Scientist: One arginine stands out on this target, the small subunit of molybdopterin converting factor from Thermoproteus. It sits on a loop, exposed and positively charged. Which residue is it, and what faces it? The target sequence is MRVKVRIMAPLYFGLDSVDQIRLELELPEGSTVEDVIDKIDSLYKGFKNKIIKNNKIIDMHDILVNGRSIDFLEGLKTKIKDNDLIIIVSPFGG
The starting minibinder is SKLEGVSREFFKNKFEEHLKKYGGSKSYEEIFQDVLWEVMKILSPGVPIGDDDELLAIFVRAVMLIKREAPKIKNDEEADKLVDKIVDILQ

A model of the two together, with the target as the first chain:
Amino acid sequence: MRVKVRIMAPLYFGLDSVDQIRLELELPEGSTVEDVIDKIDSLYKGFKNKIIKNNKIIDMHDILVNGRSIDFLEGLKTKIKDNDLIIIVSPFGG
Amino acid sequence: SKLEGVSREFFKNKFEEHLKKYGGSKSYEEIFQDVLWEVMKILSPGVPIGDDDELLAIFVRAVMLIKREAPKIKNDEEADKLVDKIVDILQ
Repeated sequence: MRVKVRIMAPLYFGLDSVDQIRLELELPEGSTVEDVIDKIDSLYKGFKNKIIKNNKIIDMHDILVNGRSIDFLEGLKTKIKDNDLIIIVSPFGG
Repeated sequence: SKLEGVSREFFKNKFEEHLKKYGGSKSYEEIFQDVLWEVMKILSPGVPIGDDDELLAIFVRAVMLIKREAPKIKNDEEADKLVDKIVDILQ
């Protein structure tokens, strides 16, 4: 299945871009938000450590699935569907 | 001016609708986030928020404001103040 990812303020995550990063990722059926983060980490080594600590999203960061924070879903275990929009934000991304 | 016709009253009416229906089961933070998503989709029909850099930036800025301030809300007057701040971002 394919998902759309938007990484806001990528310099905050240690990525070498001032503009937001747009990705389209292919993932197995039944993949979760954590699987998306793992896929991004495979492309940008070190990304996961800048947003996840102790199996939780770092304070004042957020991950939104179709406009809803995963805090209001199943957290990192939230299942992803085909064509989902995933927005990744830092405290300074907004 | 990607968001045409955003008015305080339109956003506030949508917020009050959600508060009436979900105030017993959702936090202010969740209600504001859901209202924000709904309002922005209504005001930019045919342009998915994730496909336009400016709309996405506006959405994220408002989301982060909600995340910082909505947990502190204790009453309707404080909620109204946050409505005002969000509308300012959307205009």

Colleague: It is the target's Arg68. In the starting model, Glu30 and Asp34 on the binder's helix 2 form salt bridges with it. Helix 3 lies over a greasy strand patch, target Met8, Leu64, Ile87 and Val89. Binder Asp51 and Asp53 face target Lys4, Arg6 and Arg22. All of this is computed, not measured: complexes are predicted, and binding effects are judged from how those modelled interfaces look. Each mutant is compared with the parent, the best design so far.

Scientist: Start with L56G/R68H on helix 3. Leu56 covers target Arg6, Met8 and Ile87, and the binder's own Arg68 rests on Met60.

Colleague: Computed binding goes down sharply, so the parent stays. Gly56 only grazes Met8, and His68 has no steady contact. Asp51 also loses its salt bridge with Lys4. Losing leucine's greasy bulk probably hurts, though the two mutations aren't separated.

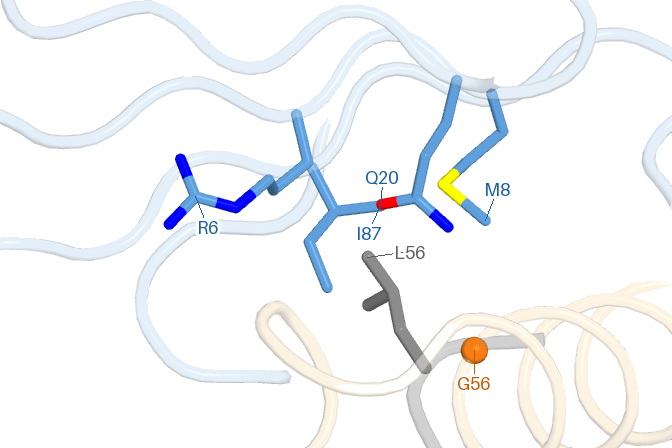
L56G, with the old side chain gray, the new one orange, and the target's Arg6, Met8, Gln20 and Ile87 blue. In every panel, a dashed line is a polar contact in that particular model; the text follows the consensus of the predictions, so the two can differ.

Scientist: Next is E29M/A57W. Glu29, on helix 2, lies against target Phe72; Ala57, on helix 3, just reaches Met8.

Colleague: Predicted affinity is lower, and the parent is kept. Met29 still covers Phe72, and Trp57 gains Met8, Gly93 and Gly94. Against that, binder Lys67 loses its salt bridge with Asp71. The contacts don't clearly explain the drop.

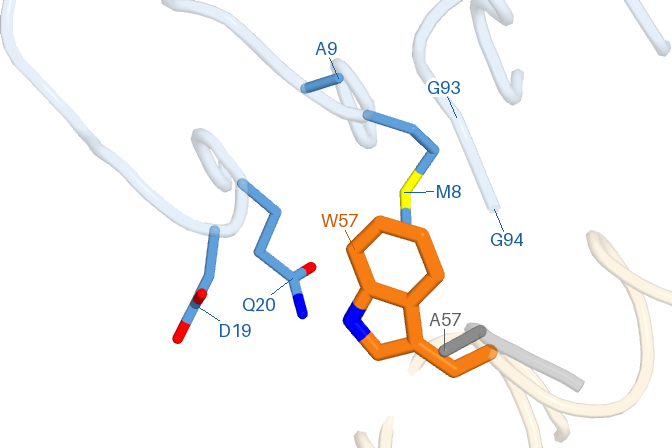
A57W beside the target's Met8, Ala9, Asp19, Gln20, Gly93 and Gly94.

Scientist: What about V60A? Val60 sits mid-helix 3, against target Met8 and Val89.

Colleague: Computed binding goes up, and this mutant becomes the parent. Ala60 keeps Met8 but gives up Val89. Meanwhile Leu56 reaches Gln20 and Met64 reaches Ser90. Perhaps the smaller side chain lets its neighbours settle closer.

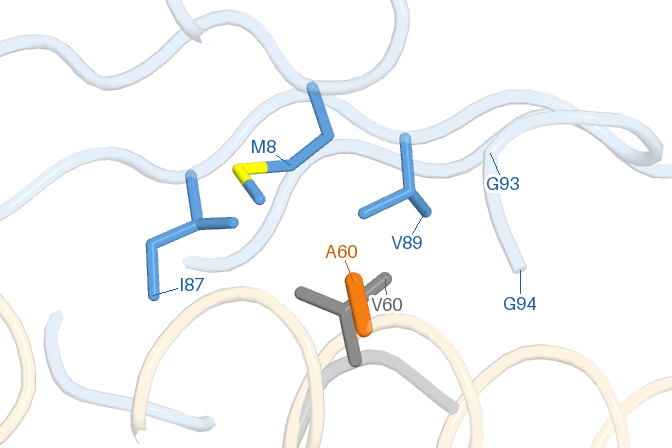
V60A beside the target's Met8, Ile87, Val89, Gly93 and Gly94.

Scientist: Then E29D/W37K/F59I. Trp37 covers target Asn66 and Gly67, while Phe59 covers Leu64, Gly67 and Ile87.

Colleague: A large drop in predicted affinity; the parent stands. Asp29 still meets Phe72, and Lys37 keeps only the hydrogen bond to Asn66's backbone. Ile59 barely meets Leu64, and Gln33 loses its bond to Ser69's backbone. Lost aromatic surface is a likely factor, but three mutations share the result.

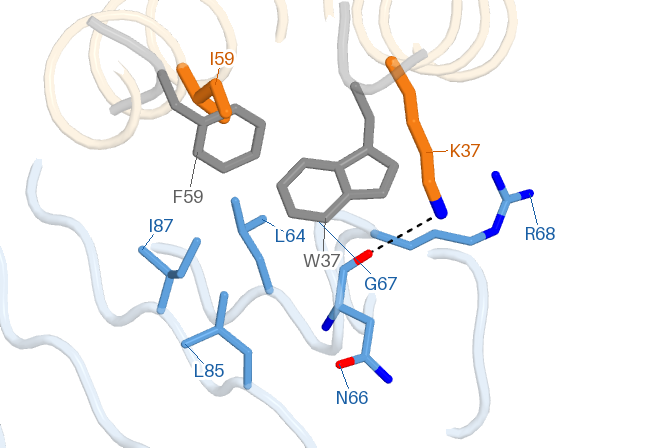
W37K and F59I beside the target's Leu64, Asn66, Gly67, Arg68, Leu85 and Ile87.

Scientist: Now E29R/A57K, which puts two positive charges where there were none.

Colleague: Predicted affinity is higher, and the pair is carried forward. Arg29 forms salt bridges with target Asp62 and Asp71, hydrogen-bonds Ser69 and still covers Phe72. Lys57 makes only light contacts. Opposite charges meeting at position 29 probably help, though Lys57's share is unknown.

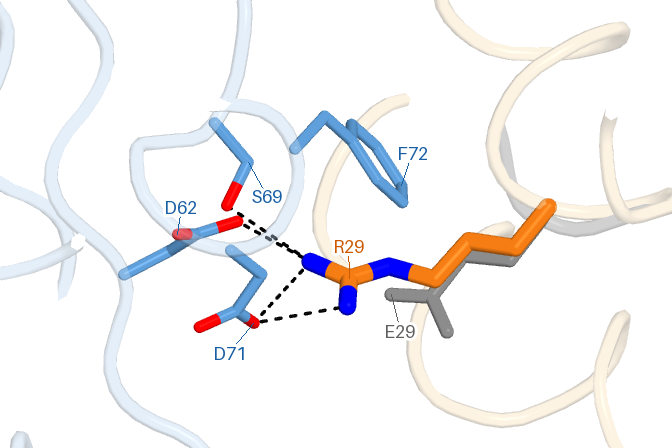
E29R beside the target's Asp62, Ser69, Asp71 and Phe72.

Scientist: D51E/D52S is in the loop before helix 3. Asp51 has a salt bridge with target Arg6, and its backbone bonds to Arg22.

Colleague: Computed binding hardly moves, so the parent remains. Glu51 forms salt bridges with Lys4, Arg6 and Arg22 but loses the backbone bond. Ser52, like Asp52, only skims Arg22. Keeping an acid at 51 may be why so little changes.

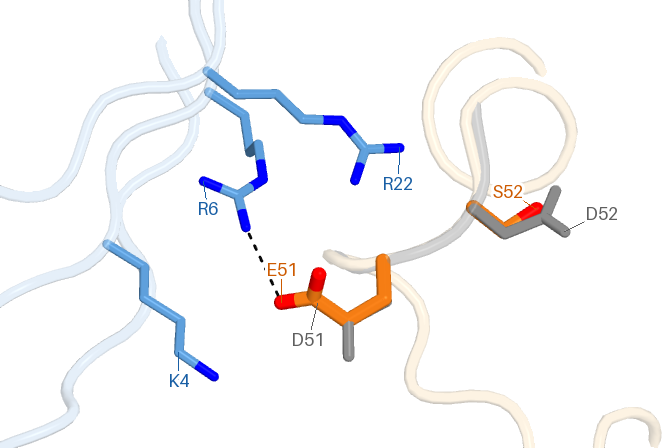
D51E and D52S beside the target's Lys4, Arg6 and Arg22.

Scientist: And D34G/G50N? Asp34 holds the target's Arg68, and Gly50 bonds through its backbone to Arg6.

Colleague: Down, in computed binding, and the parent is unchanged. Gly34 touches nothing steadily. Asn50 keeps the backbone bond and adds contact with Leu85, while Phe59 loses Gly67. Glycine has no side chain to offer Arg68, a plausible cause, but the pair isn't split.

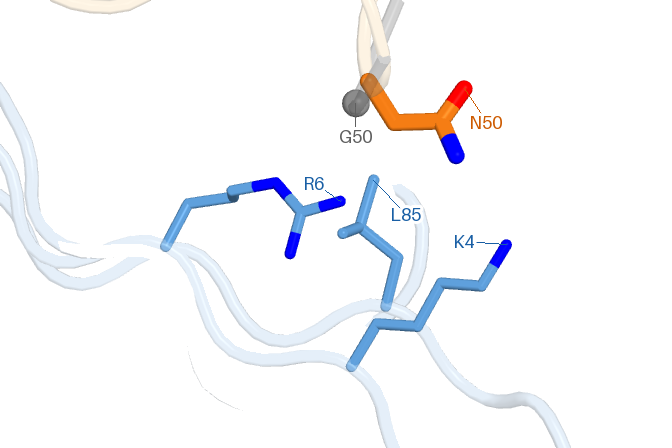
G50N beside the target's Lys4, Arg6 and Leu85.

Scientist: K57Y/A60L adds an aromatic ring and a larger greasy side chain to helix 3.

Colleague: Predicted affinity is much lower, and neither mutation is kept. Leu60 actually gains Ile87 beside Met8 and Val89, and Tyr57 brushes Gly93 and Gly94. Elsewhere, Asp51 loses its backbone bond to Arg22, and Asp53 no longer packs against Gln20. The added bulk may disturb how the helix sits.

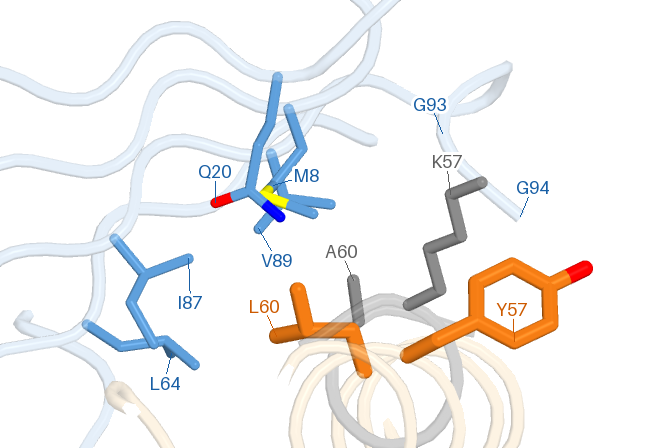
A60L and K57Y beside the target's Met8, Gln20, Leu64, Ile87, Val89, Gly93 and Gly94.

Scientist: L56F goes in alone, where Leu56 covers target Arg6, Met8, Gln20 and Ile87.

Colleague: This one lowers computed binding, so Leu56 stays in the parent. Phe56 keeps all four contacts and adds Ile7, but Asp53 stops packing against Gln20 and Phe59 loses Gly67. The ring may be too big for the spot.

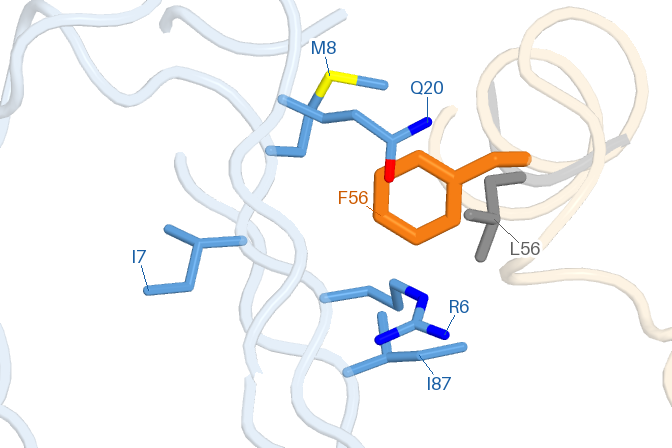
L56F beside the target's Arg6, Ile7, Met8, Gln20 and Ile87.

Scientist: Next, D34L/F59H/A60N: an acid turns greasy, and two greasy positions turn polar.

Colleague: Up goes predicted affinity, and all three enter the parent. Leu34 trades the salt bridge for packing on the target's Arg68. His59 makes only light contacts. Asn60 holds Met8 and Val89, adds Gly93 and hydrogen-bonds Ser90's backbone, something alanine's side chain cannot do. That bond may help, but no single mutation can take the credit.

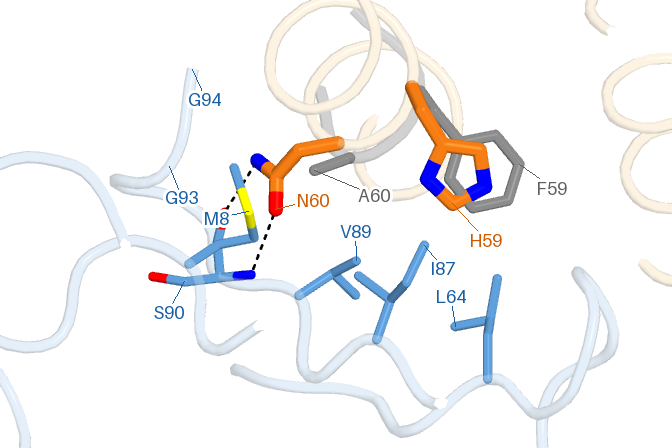
A60N and F59H beside the target's Met8, Leu64, Ile87, Val89, Ser90, Gly93 and Gly94.

Scientist: R29K/R61E/K67A changes three positive residues. Arg61 rests on target Gly94, and Lys67 covers Asp62 and bonds to the backbones of Asp59 and His61.

Colleague: Computed binding falls steeply; the parent holds. Lys29 keeps Phe72 but loses both salt bridges and the Ser69 bond. Glu61 and Ala67 have no steady contacts. Less positive charge near the target's acids likely costs something, with the shares unresolved.

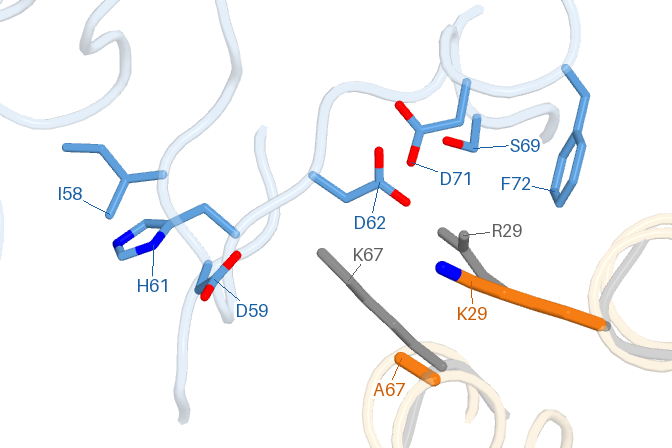
R29K and K67A beside the target's Ile58, Asp59, His61, Asp62, Ser69, Asp71 and Phe72.

Scientist: D51F/D53S removes both acids. Asp53 packs on target Gln20 and has a salt bridge with Arg22.

Colleague: Predicted affinity is far lower, and the parent stays. The model no longer places the binder with any certainty, so new contacts can't be read. Losing two negative charges beside basic residues is a reasonable suspect.

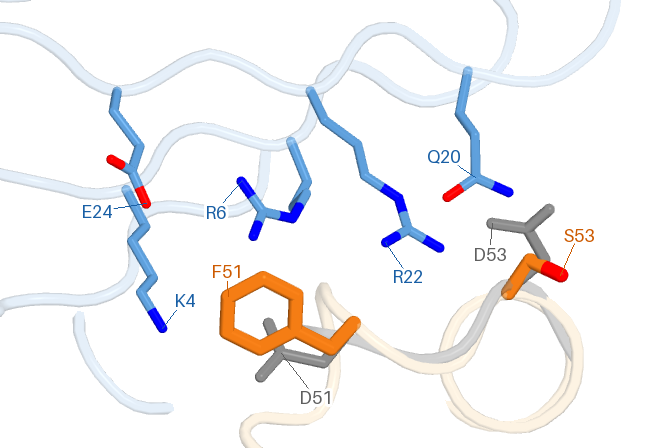
D51F and D53S, laid onto the earlier design's pose, beside the target's Lys4, Arg6, Gln20, Arg22 and Glu24.

Scientist: D51R/D53E instead reverses one charge and lengthens the other acid.

Colleague: Again a steep fall in computed binding, with no change of parent. Arg51 keeps its backbone bond to Arg22 but loses the salt bridge with Arg6. Glu53 ends up near Asp19, and Gln33 loses Arg68 and Ser69. Like charges now face each other, which probably hurts.

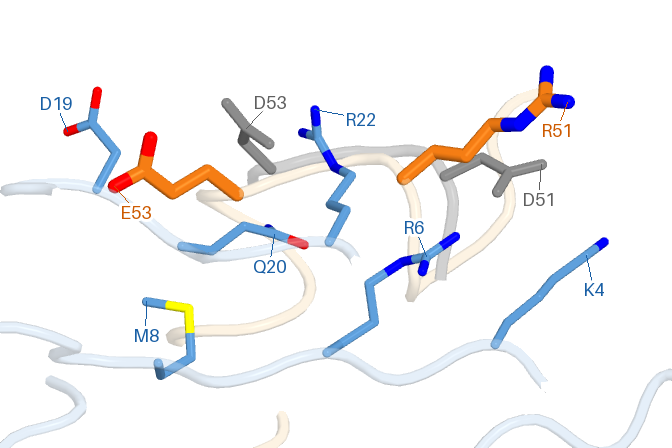
D51R and D53E beside the target's Lys4, Arg6, Met8, Asp19, Gln20 and Arg22.

Scientist: V63I is a small change on helix 3, against target Leu64.

Colleague: Predicted affinity stays level, so the parent is retained. Ile63 packs on Leu64 just as Val63 does. Gln33 loses some packing and Lys67 gains Met60. Two similar greasy side chains seem interchangeable here.

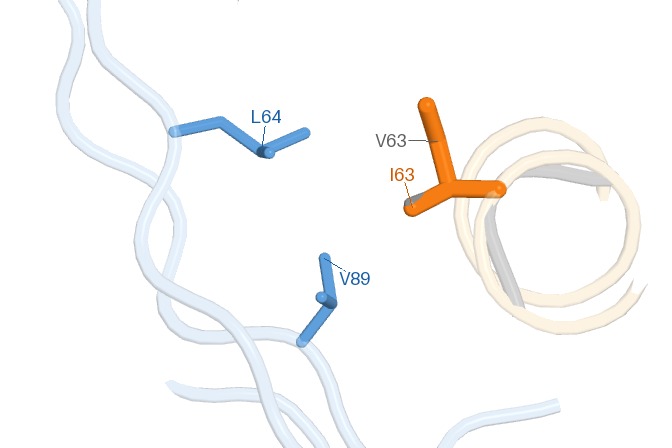
V63I beside the target's Leu64 and Val89.

Scientist: R29Y tests position 29 by itself.

Colleague: Computed binding drops a long way, and Arg29 stays. Tyr29 keeps Phe72 and a hydrogen bond to Asp71, but both salt bridges go. Lys67 picks up salt bridges with Asp62 and Asp71, apparently not enough to compensate. Tyrosine lacks the positive charge that suits those acids.

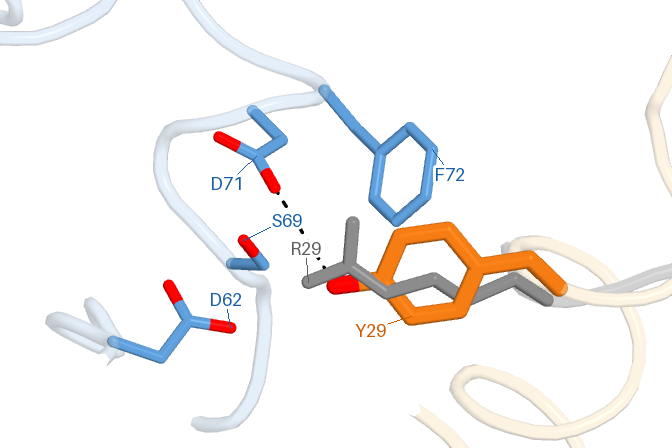
R29Y beside the target's Asp62, Ser69, Asp71 and Phe72.

Scientist: Last, E30Q/L56V/R61E. Glu30 has a salt bridge with target Arg68 and covers Phe72.

Colleague: Predicted affinity is much lower, and the parent survives. The binder's placement becomes uncertain, so the contacts can't say why, or which mutation matters most.

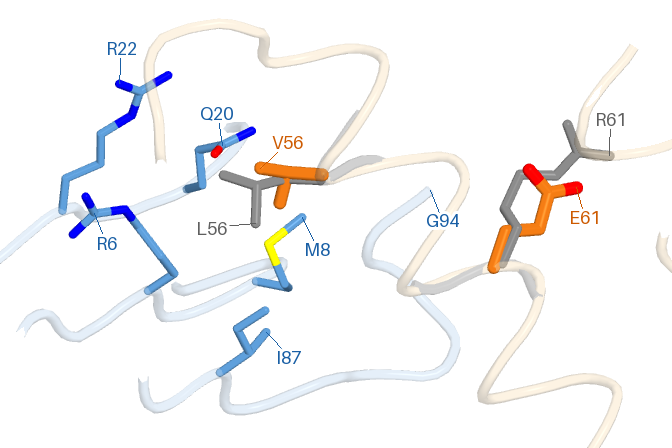
L56V and R61E, laid onto the earlier design's pose, beside the target's Arg6, Met8, Gln20, Arg22, Ile87 and Gly94.

Scientist: So which design finishes best?

Colleague: The D34L/F59H/A60N mutant, which also carries E29R and A57K. Its computed binding is far higher than the start's, though whether it really binds is unknown. Its sequence is SKLEGVSREFFKNKFEEHLKKYGGSKSYREIFQLVLWEVMKILSPGVPIGDDDELLKIHNRAVMLIKREAPKIKNDEEADKLVDKIVDILQ

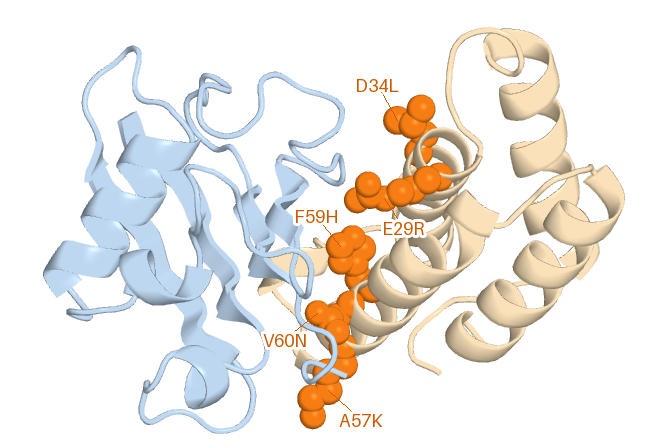
The whole final complex, target pale blue and binder pale orange, with side chains that differ from the start as orange spheres.

Scientist: What does this target want from a binder?

Colleague: The predictions favor arginine at 29, between Asp62, Asp71 and Phe72; tyrosine alone there costs a lot, and mutants with methionine, aspartate or lysine also fall. They favor leucine at 56, since phenylalanine alone is worse and the mutants with glycine or valine do badly. At 60, alanine beats valine; asparagine arrives in a winning trio, and leucine in a losing pair.

Near Lys4, Arg6 and Arg22, keep acids at 51 and 53. Glutamate at 51 looks tolerable, but avoid arginine there. Facing Arg68, position 34 appears to accept aspartate or leucine, while glycine is doubtful. Valine or isoleucine serves at 63. Glu30, Trp37 and Lys67 look worth keeping for their contacts, but their mutations are only tried alongside others, so that advice is tentative.